One face of this small helical protein offers a binder a mixed surface, where greasy and aromatic side chains sit among acidic and basic ones. The protein is an RNA polymerase sigma-70 region 4 domain-containing protein from Nitrospirota, and region 4 is best known for helping sigma factors recognise bacterial promoters. The binder is a nanobody, which reaches its target mostly through three hypervariable loops. All the structures here are computed, and so is every verdict on binding: each comes from how a structure prediction model scored the interface, not from an experiment.

The target's sequence: MAEKWYDDLPDDAFLTETDKAYEKAVSTIRDGLNKGLDFDSACAAIEAKNEEMRRHIIDDMLKVLIAEEHFTKNVTLAELAEKLKVSADRLESAKAEMLEDVKNSSIKAFYKSLKPGNA

The starting nanobody's sequence: QVQLVESGGGLVQAGGSLRLSCAASGRNSIILFTGWFRQAPGKEREFVAVVSQYLDITDYAHSVKGRFTISRDNAKNTVYLQMNSLKPEDTAVYYCAVLVRLLGGRYRLYWGQGTQVTVSS

Backbone model:
């Protein structure tokens, strides 16, 4: 039926309660950072149902900041670590996870699964 | 949320060139791939070209290999499609699309509104 990769992607625009909770928490973190708080202080005000959810939100926010500052604006991870008052090792680990996610989500592999013949 | 603005379309003679731009804006998202798709009147939307974020992995539809080049400017959050040796069969509305990983591990595809490319002979 739908053999095109872009027709089968999960782009159905359903925002779950989890998605809404992430959006709210990220807004809280950004507000704190805009006020000059360090990263851990900005994260202290977020609402999460449990520690696992809190950890996921915080880790994902680090990845967003790496994308925005390091990859887009060429801020080094050392500079970003100093700005946020987080360890350089923590940022290096988050960056490695981002790159692994891109590798695992490779659109080339996805195309092979959608192409006619053998997918 | 991510918003995409395509530009650079227009009317060109066969054999000519155009460069399309796709500027992305938005926060709180991790872009994985940016691609171009096209749709001619009465035909289905088809893949044209794609580039990954961060790792510069690219791929092309067979019909455009060697004529089209996709590239990325990270500082401007912009992806380009350089289209050379254009043919009348390249006439279509060209759409930019980005695959985004949302916080929490879900994936979402965002589409631009399209830019018209017309190749006359």
């Amino acid at each position: 039926m739908a053999e095109k990769w872009y027709d089968d992607l999960p782009d159905d625009a359903f925002l779950t309660e989890t998605d809404k909770a992430y959006e709210k928490a990220v807004s809280t973190i950004r507000d704190g950072l805009n006020k000059g708080l360090d990263f851990d202080s900005a994260c202290a005000a977020i609402e999460a149902k449990n520690e696992e959810m809190r950890r996921h939100i915080i880790d994902d926010m680090l990845k967003v900041l790496i994308a925005e500052e390091h990859f887009t604006k060429n801020v080094t991870l050392a500079e970003l670590a100093e700005k946020l008052k987080v360890s350089a090792d923590r940022l290096e680990s988050a960056k490695a996870e981002m790159l692994e996610d891109v590798k695992n989500s490779s659109i080339k592999a996805f195309y092979k699964s959608l192409k006619p013949g053998n997918a | 949320q991510v918003q995409l603005v395509e530009s650079g379309g227009g009317l060109v003679q066969a054999g000519g060139s155009l460069r399309l731009s796709c500027a992305a804006s938005g926060r709180n998202s991790i872009i994985l791939f940016t691609g171009w798709f096209r749709q001619a009147p009465g035909k289905e939307r088809e893949f044209v070209a794609v580039v990954s974020q961060y790792l510069d992995i690219t791929d092309y539809a067979h019909s455009v290999k060697g004529r089209f080049t996709i590239s990325r400017d990270n500082a401007k959050n912009t992806v380009y499609l350089q289209m050379n040796s254009l043919k009348p069969e390249d006439t279509a509305v060209y759409y930019c699309a980005v695959l985004v990983r949302l916080l929490g591990g879900r994936y979402r595809l965002y589409w631009g509104q399209g830019t018209q490319v017309t190749v006359s002979s």

Residues are numbered straight along each chain. In the starting model, the nanobody's second loop lays Tyr54 and Leu55 on a greasy patch that includes the target's Leu99 and Val102. Its first loop sets Arg27 and Asn28 near the target's Val26 and Arg30, and Phe33 near Ser105 to Ile107. In the third loop, Arg101 pairs with the target's Asp101, while Leu103 rests on Tyr22. Each variant below changes the best design so far, the incumbent. Try to guess each answer before reading on.

Start with F33M/G105R. Phe33, in the first loop, packs against the target's Ser105, Ser106 and Ile107, while Gly105, in the third, has no steady partner. In which direction does predicted binding move?

It improves, by a plain margin in the model, and both swaps carry forward. Met33 keeps the two serines but drops Ile107. Arg105 now packs on the target's His56, and its backbone hydrogen-bonds to Asp60. Nearby, Ile30 gains Lys63 and Arg106 gains Tyr22. The contacts don't show how the two swaps share the credit.

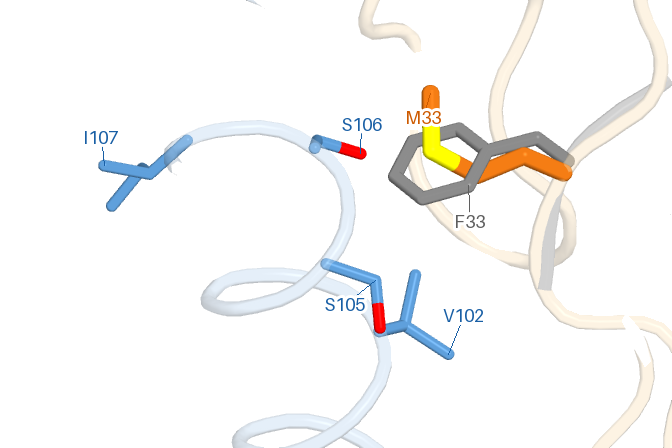
Close-up of F33M, with the old side chain in gray, the new one in orange and the target's Val102, Ser105, Ser106 and Ile107 in blue. Only one of the repeated predictions is pictured each time, with dashes for its possible hydrogen bonds; the text goes by what most predictions agree on, which may be fewer bonds.

Next comes I30D/L103G. Ile30 packs on the target's Lys63 and Val64, and Leu103 on Tyr22, Val26 and Asp60. Does the pair help or harm the binder's predicted binding?

It harms it, and the predicted loss is large, so the incumbent stays. The model no longer settles on a trustworthy placement, which leaves no new contacts to read. The likely trouble is lost greasy packing, though the pair can't say which swap costs more.

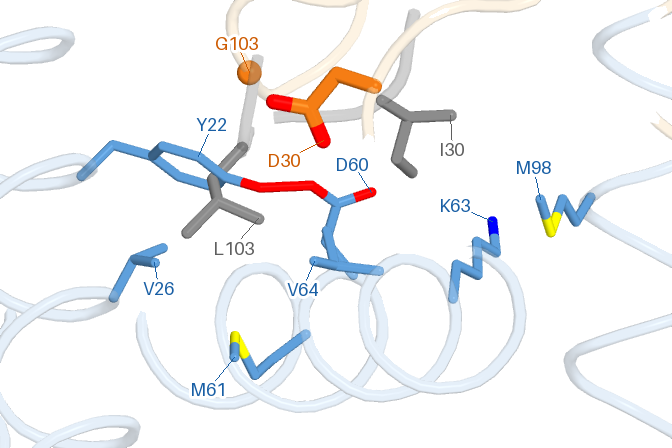
Close-up of I30D and L103G beside the target's Tyr22, Val26, Asp60, Met61, Lys63, Val64 and Met98.

Now I30P/L102E. Ile30 has the same two partners as before, and Leu102 only grazes the target's Asp19 and Asp60. Is predicted binding impaired?

Yes, severely, by the model's reckoning, and the incumbent is unchanged. Again no reliable pose emerges. Glu102 would bring a negative charge towards two aspartates, so repulsion probably contributes, but Pro30 may be at fault as well.

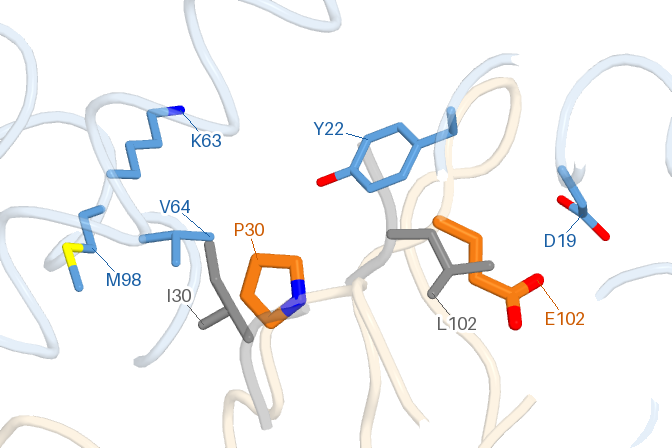
Close-up of I30P and L102E beside the target's Asp19, Tyr22, Lys63, Val64 and Met98.

L103R arrives alone. It replaces the leucine that touches the target's Tyr22, Val26 and Asp60 with a long, charged side chain. Does predicted binding go down?

No, it stays about level in the model, and the incumbent keeps its place. The pose shifts: Arg103 holds on to Tyr22 only, and the backbone bonds from Gly104 and Arg105 to Asp60 disappear, as does Arg105's packing on His56. In return, Arg105 forms a salt bridge with the target's Asp101. That new charge pairing may offset the losses.

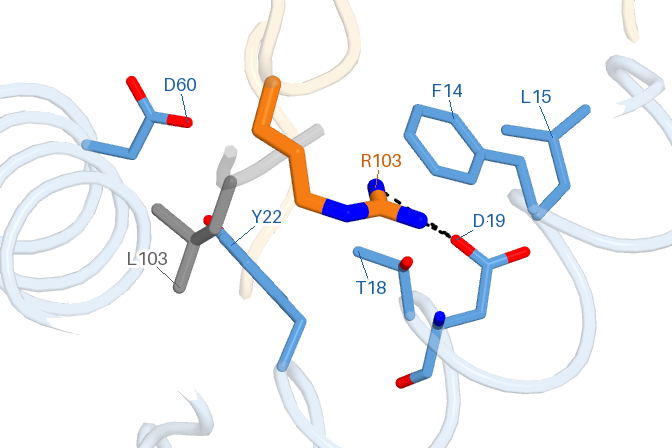
Close-up of L103R, with the old binder laid onto the new pose, beside the target's Phe14, Leu15, Thr18, Asp19, Tyr22 and Asp60.

Go back to position 33 with M33H. The methionine packs on the target's Ser105 and Ser106. What does a histidine here do to the predicted affinity?

It raises it, and by a large step in the model, so His33 joins the incumbent. Its side chain hydrogen-bonds to the backbone of Val102 and Ser105, bonds again to Ser105, and packs on both residues. The pose shifts, bringing Phe37 onto Ile107 and Tyr111 and Phe47 onto Lys108, while Trp111 leaves Tyr6. A polar ring can form bonds that methionine cannot, which probably suits this stretch. As a single swap, it earns the predicted gain outright.

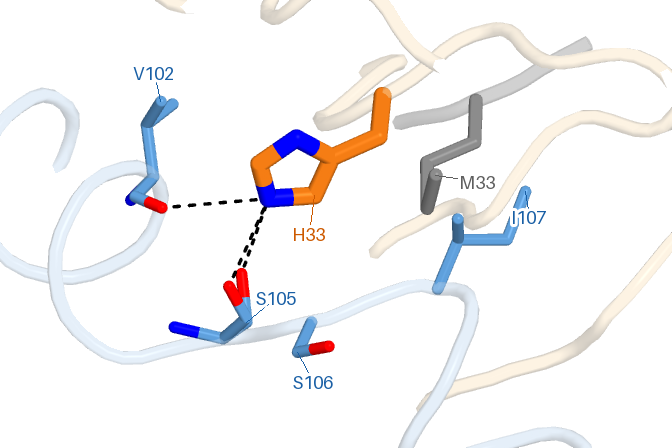
Close-up of M33H beside the target's Val102, Ser105, Ser106 and Ile107.

Consider R101L/L103G. Arg101 makes salt bridges with the target's Asp60 and Asp101, although Lys63 sits close by with a like charge. Leu103 packs on Tyr22, Val26 and Asp60. Which way does predicted binding go?

It deteriorates, plainly, and neither swap is kept. Leu101 still packs on Asp101, but Gly103 only brushes Tyr22 and Asp60. The pose shifts, and His33 lets go of Val102. A neutral leucine cannot pair with the aspartates, a likely part of the cost.

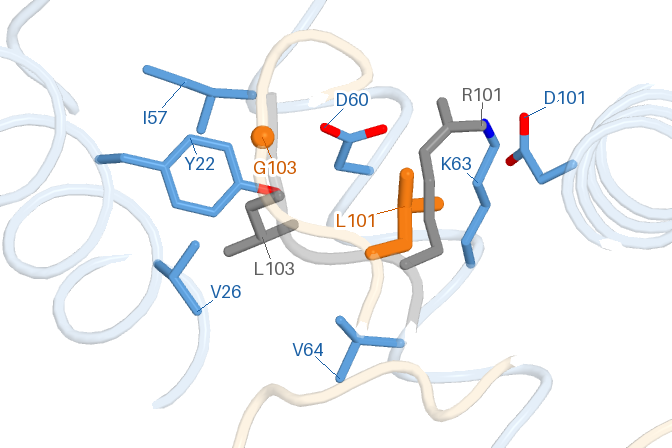
Close-up of R101L and L103G beside the target's Tyr22, Val26, Ile57, Asp60, Lys63, Val64 and Asp101.

L32I/Y107G touches two loops. Leu32 packs on the target's Asp101. Tyr107 hydrogen-bonds to that same aspartate and packs on it and on Phe110. Does the variant help or harm, according to the model?

It harms predicted binding, by a plain margin, and the incumbent stands. Ile32 keeps Asp101 and adds Val102, whereas Gly107 merely grazes Pro10. Glycine has no side chain to replace the tyrosine's contacts, so position 107 looks the likelier culprit, though the pair leaves this unproven.

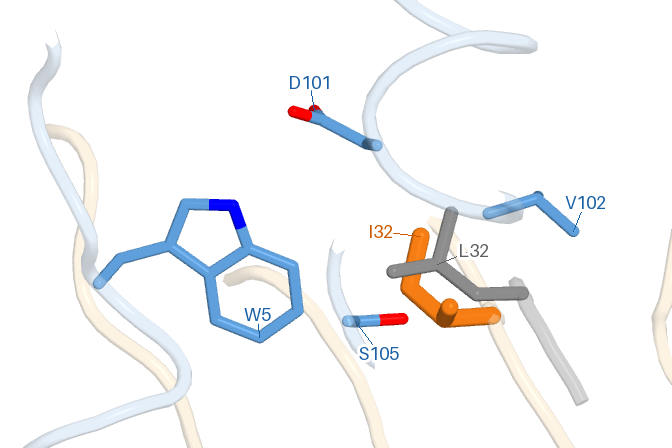
Close-up of L32I beside the target's Trp5, Asp101, Val102 and Ser105.

What about trimming with L103A/R105G? Leu103 touches the target's Tyr22, Val26 and Asp60. Arg105 packs on His56 and offers a backbone bond to Asp60. Is predicted binding impaired?

No, it is essentially preserved in the model, and the incumbent remains. Ala103 keeps Tyr22, Gly105 has no steady contact, and both Gly104's backbone bond to Asp60 and Arg106's packing on Tyr22 vanish. Apparently this edge contributes less than its contacts suggest.

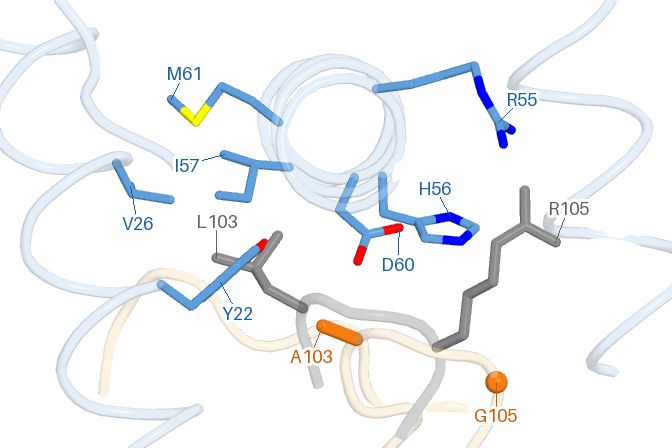
Close-up of L103A and R105G beside the target's Tyr22, Val26, Arg55, His56, Ile57, Asp60 and Met61.

R101K/Y107N is a gentler pair. Arg101 bridges to the target's Asp60 and Asp101, and Tyr107 bonds to Asp101 and packs on it and Phe110. Is predicted binding going down?

Yes, plainly so in the model, and the incumbent is retained. Lys101 packs on Asp101 without a salt bridge, and Asn107 finds no steady partner. The pose shifts and His33 loses Val102. Losing the aromatic ring at 107 may matter, since asparagine cannot pack on Phe110 in the same way.

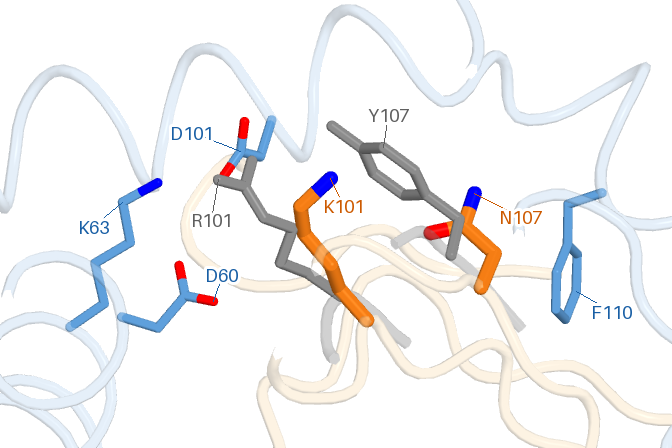
Close-up of R101K and Y107N beside the target's Asp60, Lys63, Asp101 and Phe110.

Turn to N28T/Y54L. Asn28 packs on the target's Val26 and hydrogen-bonds to Arg30. Tyr54 covers Phe71, Met98, Leu99 and Val102. What happens to the predicted affinity?

The model lowers it, by a plain amount, so both swaps are dropped. Leu54 keeps all four greasy partners, but Thr28 has none that hold, and Arg105 loses His56 and Asp60. The shorter threonine perhaps falls out of reach, though a cost from losing the tyrosine isn't excluded.

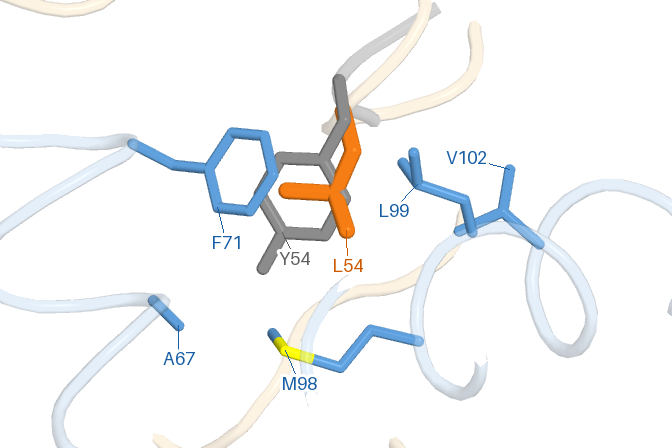
Close-up of Y54L beside the target's Ala67, Phe71, Met98, Leu99 and Val102.

L32P/R105L follows. Leu32 packs on the target's Asp101. Arg105 packs on His56, with its backbone bonded to Asp60. Which direction does the model indicate?

Downward: predicted binding plainly deteriorates, and the incumbent holds. Pro32 packs on Val102 instead, and Leu105 barely reaches Asp101. Tyr54 loses the target's Leu99, Arg106 loses Tyr22, and Tyr107 trades its bond to Asp101 for packing on Ser105. Proline's rigidity may disturb the first loop, but the pair doesn't isolate it.

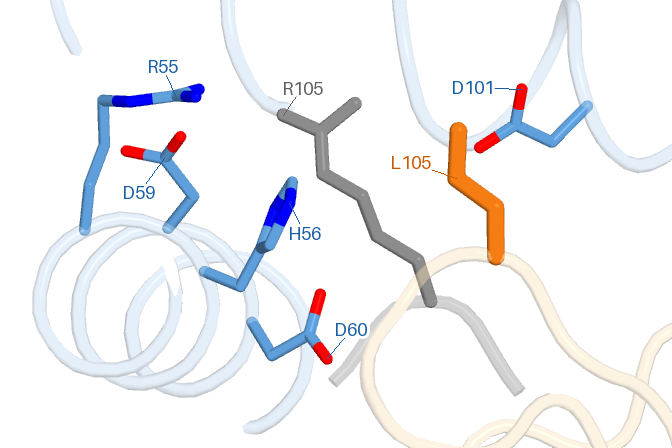
Close-up of R105L beside the target's Arg55, His56, Asp59, Asp60 and Asp101.

H33N/L109R changes the histidine with its bonds to Val102 and Ser105, along with a leucine that packs on the target's Ile107, Phe110, Tyr111 and Leu114. Help or harm to predicted binding?

Harm, by a plain margin, and the incumbent survives. Asn33 keeps only a side-chain bond to the backbone of Ser105. The pose shifts: Arg109 moves to Tyr6 and Leu9, bonding to the backbone of Tyr6, while Phe37 loses Ile107 and Tyr111. A charged arginine probably suits a greasy patch poorly.

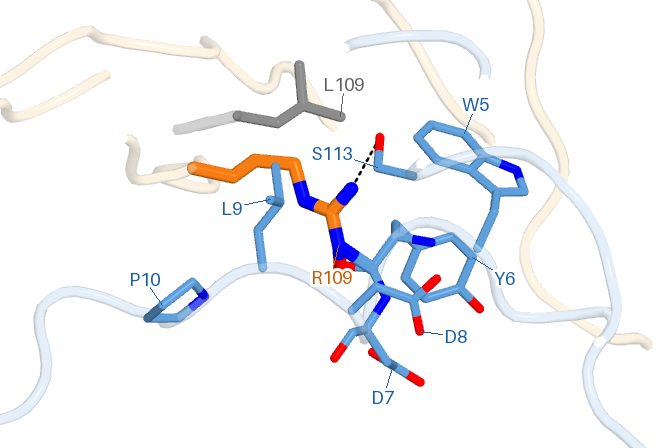
Close-up of L109R beside the target's Trp5, Tyr6, Asp7, Asp8, Leu9, Pro10 and Ser113.

N28Q/Y54M revisits two familiar positions. Asn28 still touches the target's Val26 and Arg30, and Tyr54 still covers Phe71, Met98, Leu99 and Val102. Is predicted binding impaired this time?

No, the model holds it about steady, and the incumbent stays. Gln28 keeps Val26 but not the bond to Arg30. Met54 keeps everything except Val102. Leu103 gains His56 and Ile57 while losing Val26. Methionine is greasy enough, it seems, to serve on this patch.

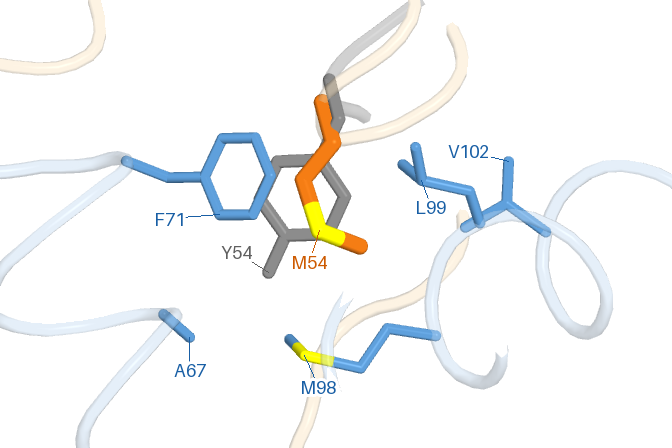
Close-up of Y54M beside the target's Ala67, Phe71, Met98, Leu99 and Val102.

L55N/R106I looks costly on paper. Leu55 packs on the target's Leu99, Val102 and Lys103, while Arg106 forms a salt bridge with Asp19 and packs on Tyr22. Does predicted binding go down?

No, it goes up, by a plain margin in the model, and both swaps enter the incumbent. Yet Asn55 only grazes Val102, and Ile106 has no steady contact. Elsewhere, Asn28 gains a backbone bond to Tyr22 and Ile30 reaches Asp60, while Arg101 keeps Asp101 but loses its bridge to Asp60. These contacts don't really explain the gain, nor which swap brings it.

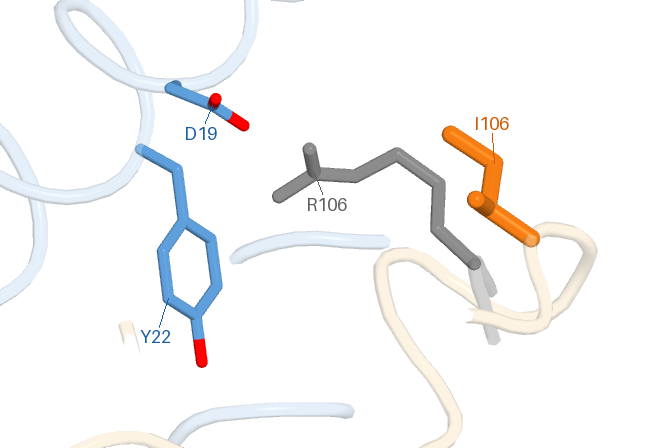
Close-up of R106I beside the target's Asp19 and Tyr22.

R108K is a single, conservative swap. Arg108 forms a salt bridge with the target's Asp19. What does lysine do to the predicted affinity?

Nothing meaningful, in the model's view, so the incumbent is unchanged. Lys108 keeps the salt bridge, and Leu103 picks up Met53. The preserved positive charge is probably what counts.

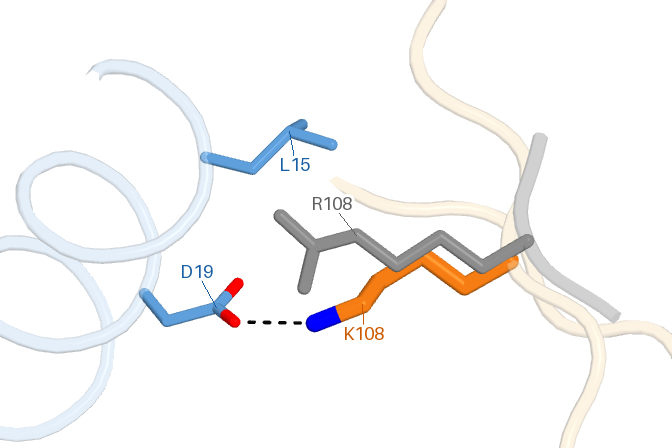
Close-up of R108K beside the target's Leu15 and Asp19.

H33K/L109R tests another charged pair. His33 bonds to the target's Val102 and Ser105 and now packs on Ile107 too. Leu109 packs on Ile107, Phe110 and Tyr111. Where does predicted binding go?

Sharply down, and the incumbent stays put. Lys33 keeps one side-chain bond, to the backbone of Val102. Arg109 packs on Leu9 and Phe110 and bonds to the latter's backbone. The pose shifts, and Phe37 and Arg45 both lose Tyr111. Placing two positive charges where a ring and a greasy side chain sat is a plausible cause.

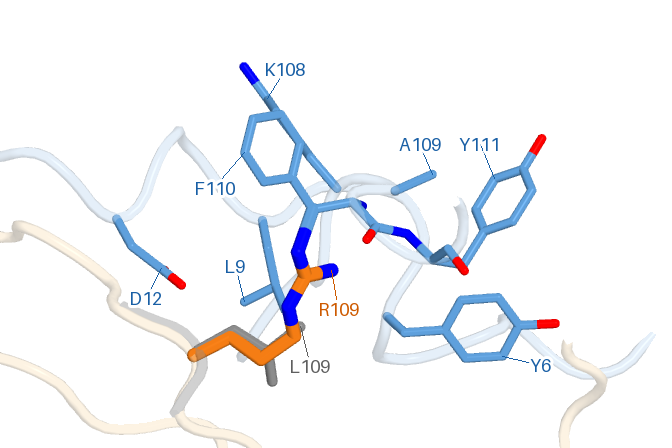
Close-up of L109R beside the target's Tyr6, Leu9, Asp12, Lys108, Ala109, Phe110 and Tyr111.

S52V/Q53I makes the second loop greasier. Both old residues only skim the target's Val102. Does the model say this helps or harms?

It harms predicted binding, and heavily, so neither swap is adopted. Val52 does pack on Val102, but Ile53 finds nothing steady and His33 loses its packing on Val102. The contacts alone don't account for so large a drop.

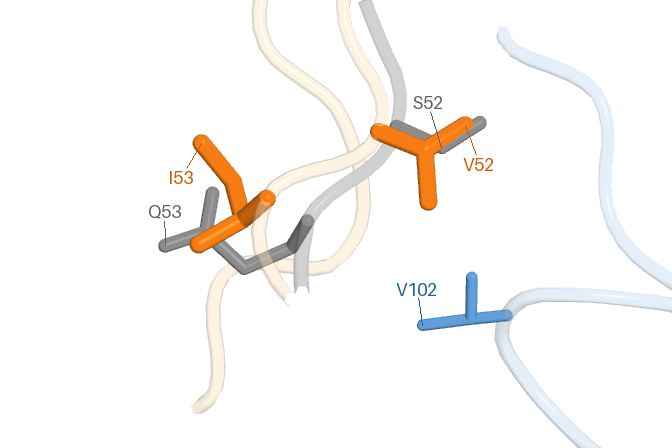
Close-up of S52V and Q53I beside the target's Val102.

G104A adds the smallest of side chains. Gly104 lightly brushes the target's His56 and Asp60. Is predicted binding impaired?

No, it is about the same in the model, and the incumbent continues. Ala104 packs on His56, while Leu103 gives up Tyr22. One small contact gained and one lost may simply balance.

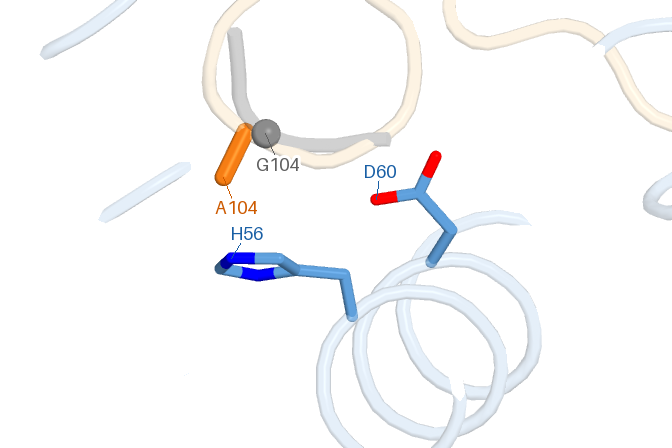
Close-up of G104A beside the target's His56 and Asp60.

L99Q/R101D swaps two third-loop residues. The binder's Leu99 packs on the target's Ile107 and Phe110, and Arg101 packs on and bridges to Asp101. Does predicted binding go down?

Yes, by a large amount in the model, and the incumbent prevails. Gln99 keeps Phe110 only. Asp101 of the binder now faces Asp101 of the target, and Leu32 loses that residue as well. Repulsion between like charges is the likely problem, though Gln99 may add to it.

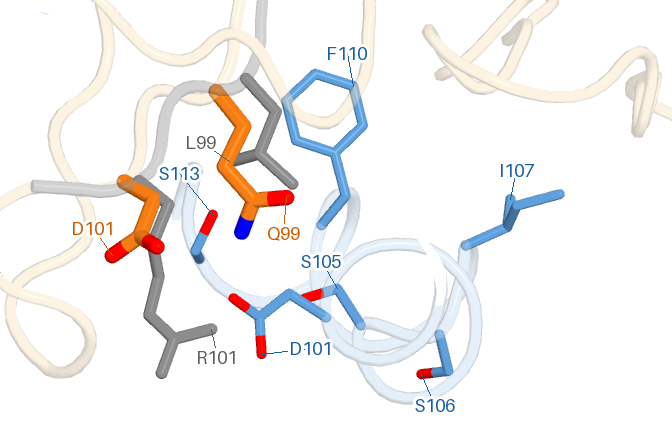
Close-up of L99Q and R101D beside the target's Asp101, Ser105, Ser106, Ile107, Phe110 and Ser113.

The overall best is therefore the incumbent that L55N/R106I produced. It differs from the start by F33H, L55N, G105R and R106I, and its predicted binding is far better, with a confidently modelled interface.

The final nanobody's sequence: QVQLVESGGGLVQAGGSLRLSCAASGRNSIILHTGWFRQAPGKEREFVAVVSQYNDITDYAHSVKGRFTISRDNAKNTVYLQMNSLKPEDTAVYYCAVLVRLLGRIYRLYWGQGTQVTVSS

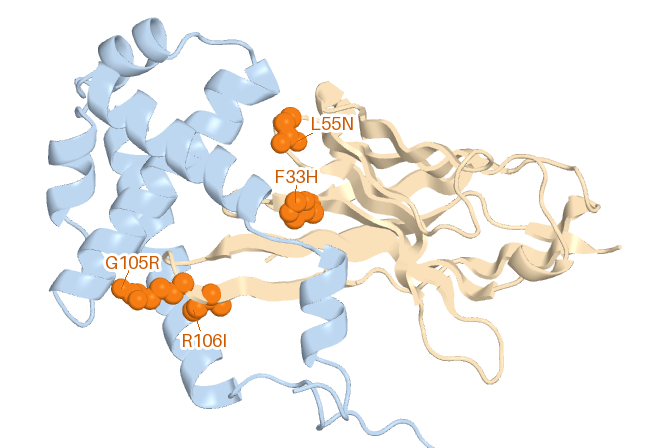
The whole final complex, with the target in pale blue, the binder in pale orange and the side chains that differ from the start as orange spheres.

What, then, does this target want from a binder? The clearest lesson sits at position 33, where the predictions favor histidine, able to bond and pack around Val102 and Ser105. Methionine there scores lower, and asparagine and lysine appear only in losing pairs. At position 101 they favor arginine facing the target's Asp101; leucine, lysine and aspartate all accompany losses, always with a partner swap. Position 108 wants a positive charge near Asp19, and arginine or lysine will do.

Greasy and aromatic side chains suit the rest of the core. Leucines at 99 and 109 cover the Ile107 to Tyr111 stretch, and Tyr107 reaches Phe110. Tyrosine or methionine works at 54, over Phe71, Met98 and Leu99. Asparagine or glutamine works at 28, beside Val26. Isoleucine at 30 looks worth keeping. Each of these rests on paired swaps, so some doubt remains.

The edge near Tyr22, His56 and Asp60 is more forgiving: position 103 accepts arginine or alanine, 104 accepts alanine, and arginine at 105 seems dispensable when 103 is alanine. Asparagine at 55 with isoleucine at 106 is favored as a pair, for reasons the contacts don't reveal. The predictions advise against negative charge facing the target's aspartates, arginine at 109 on the greasy patch, and extra grease at 52 and 53.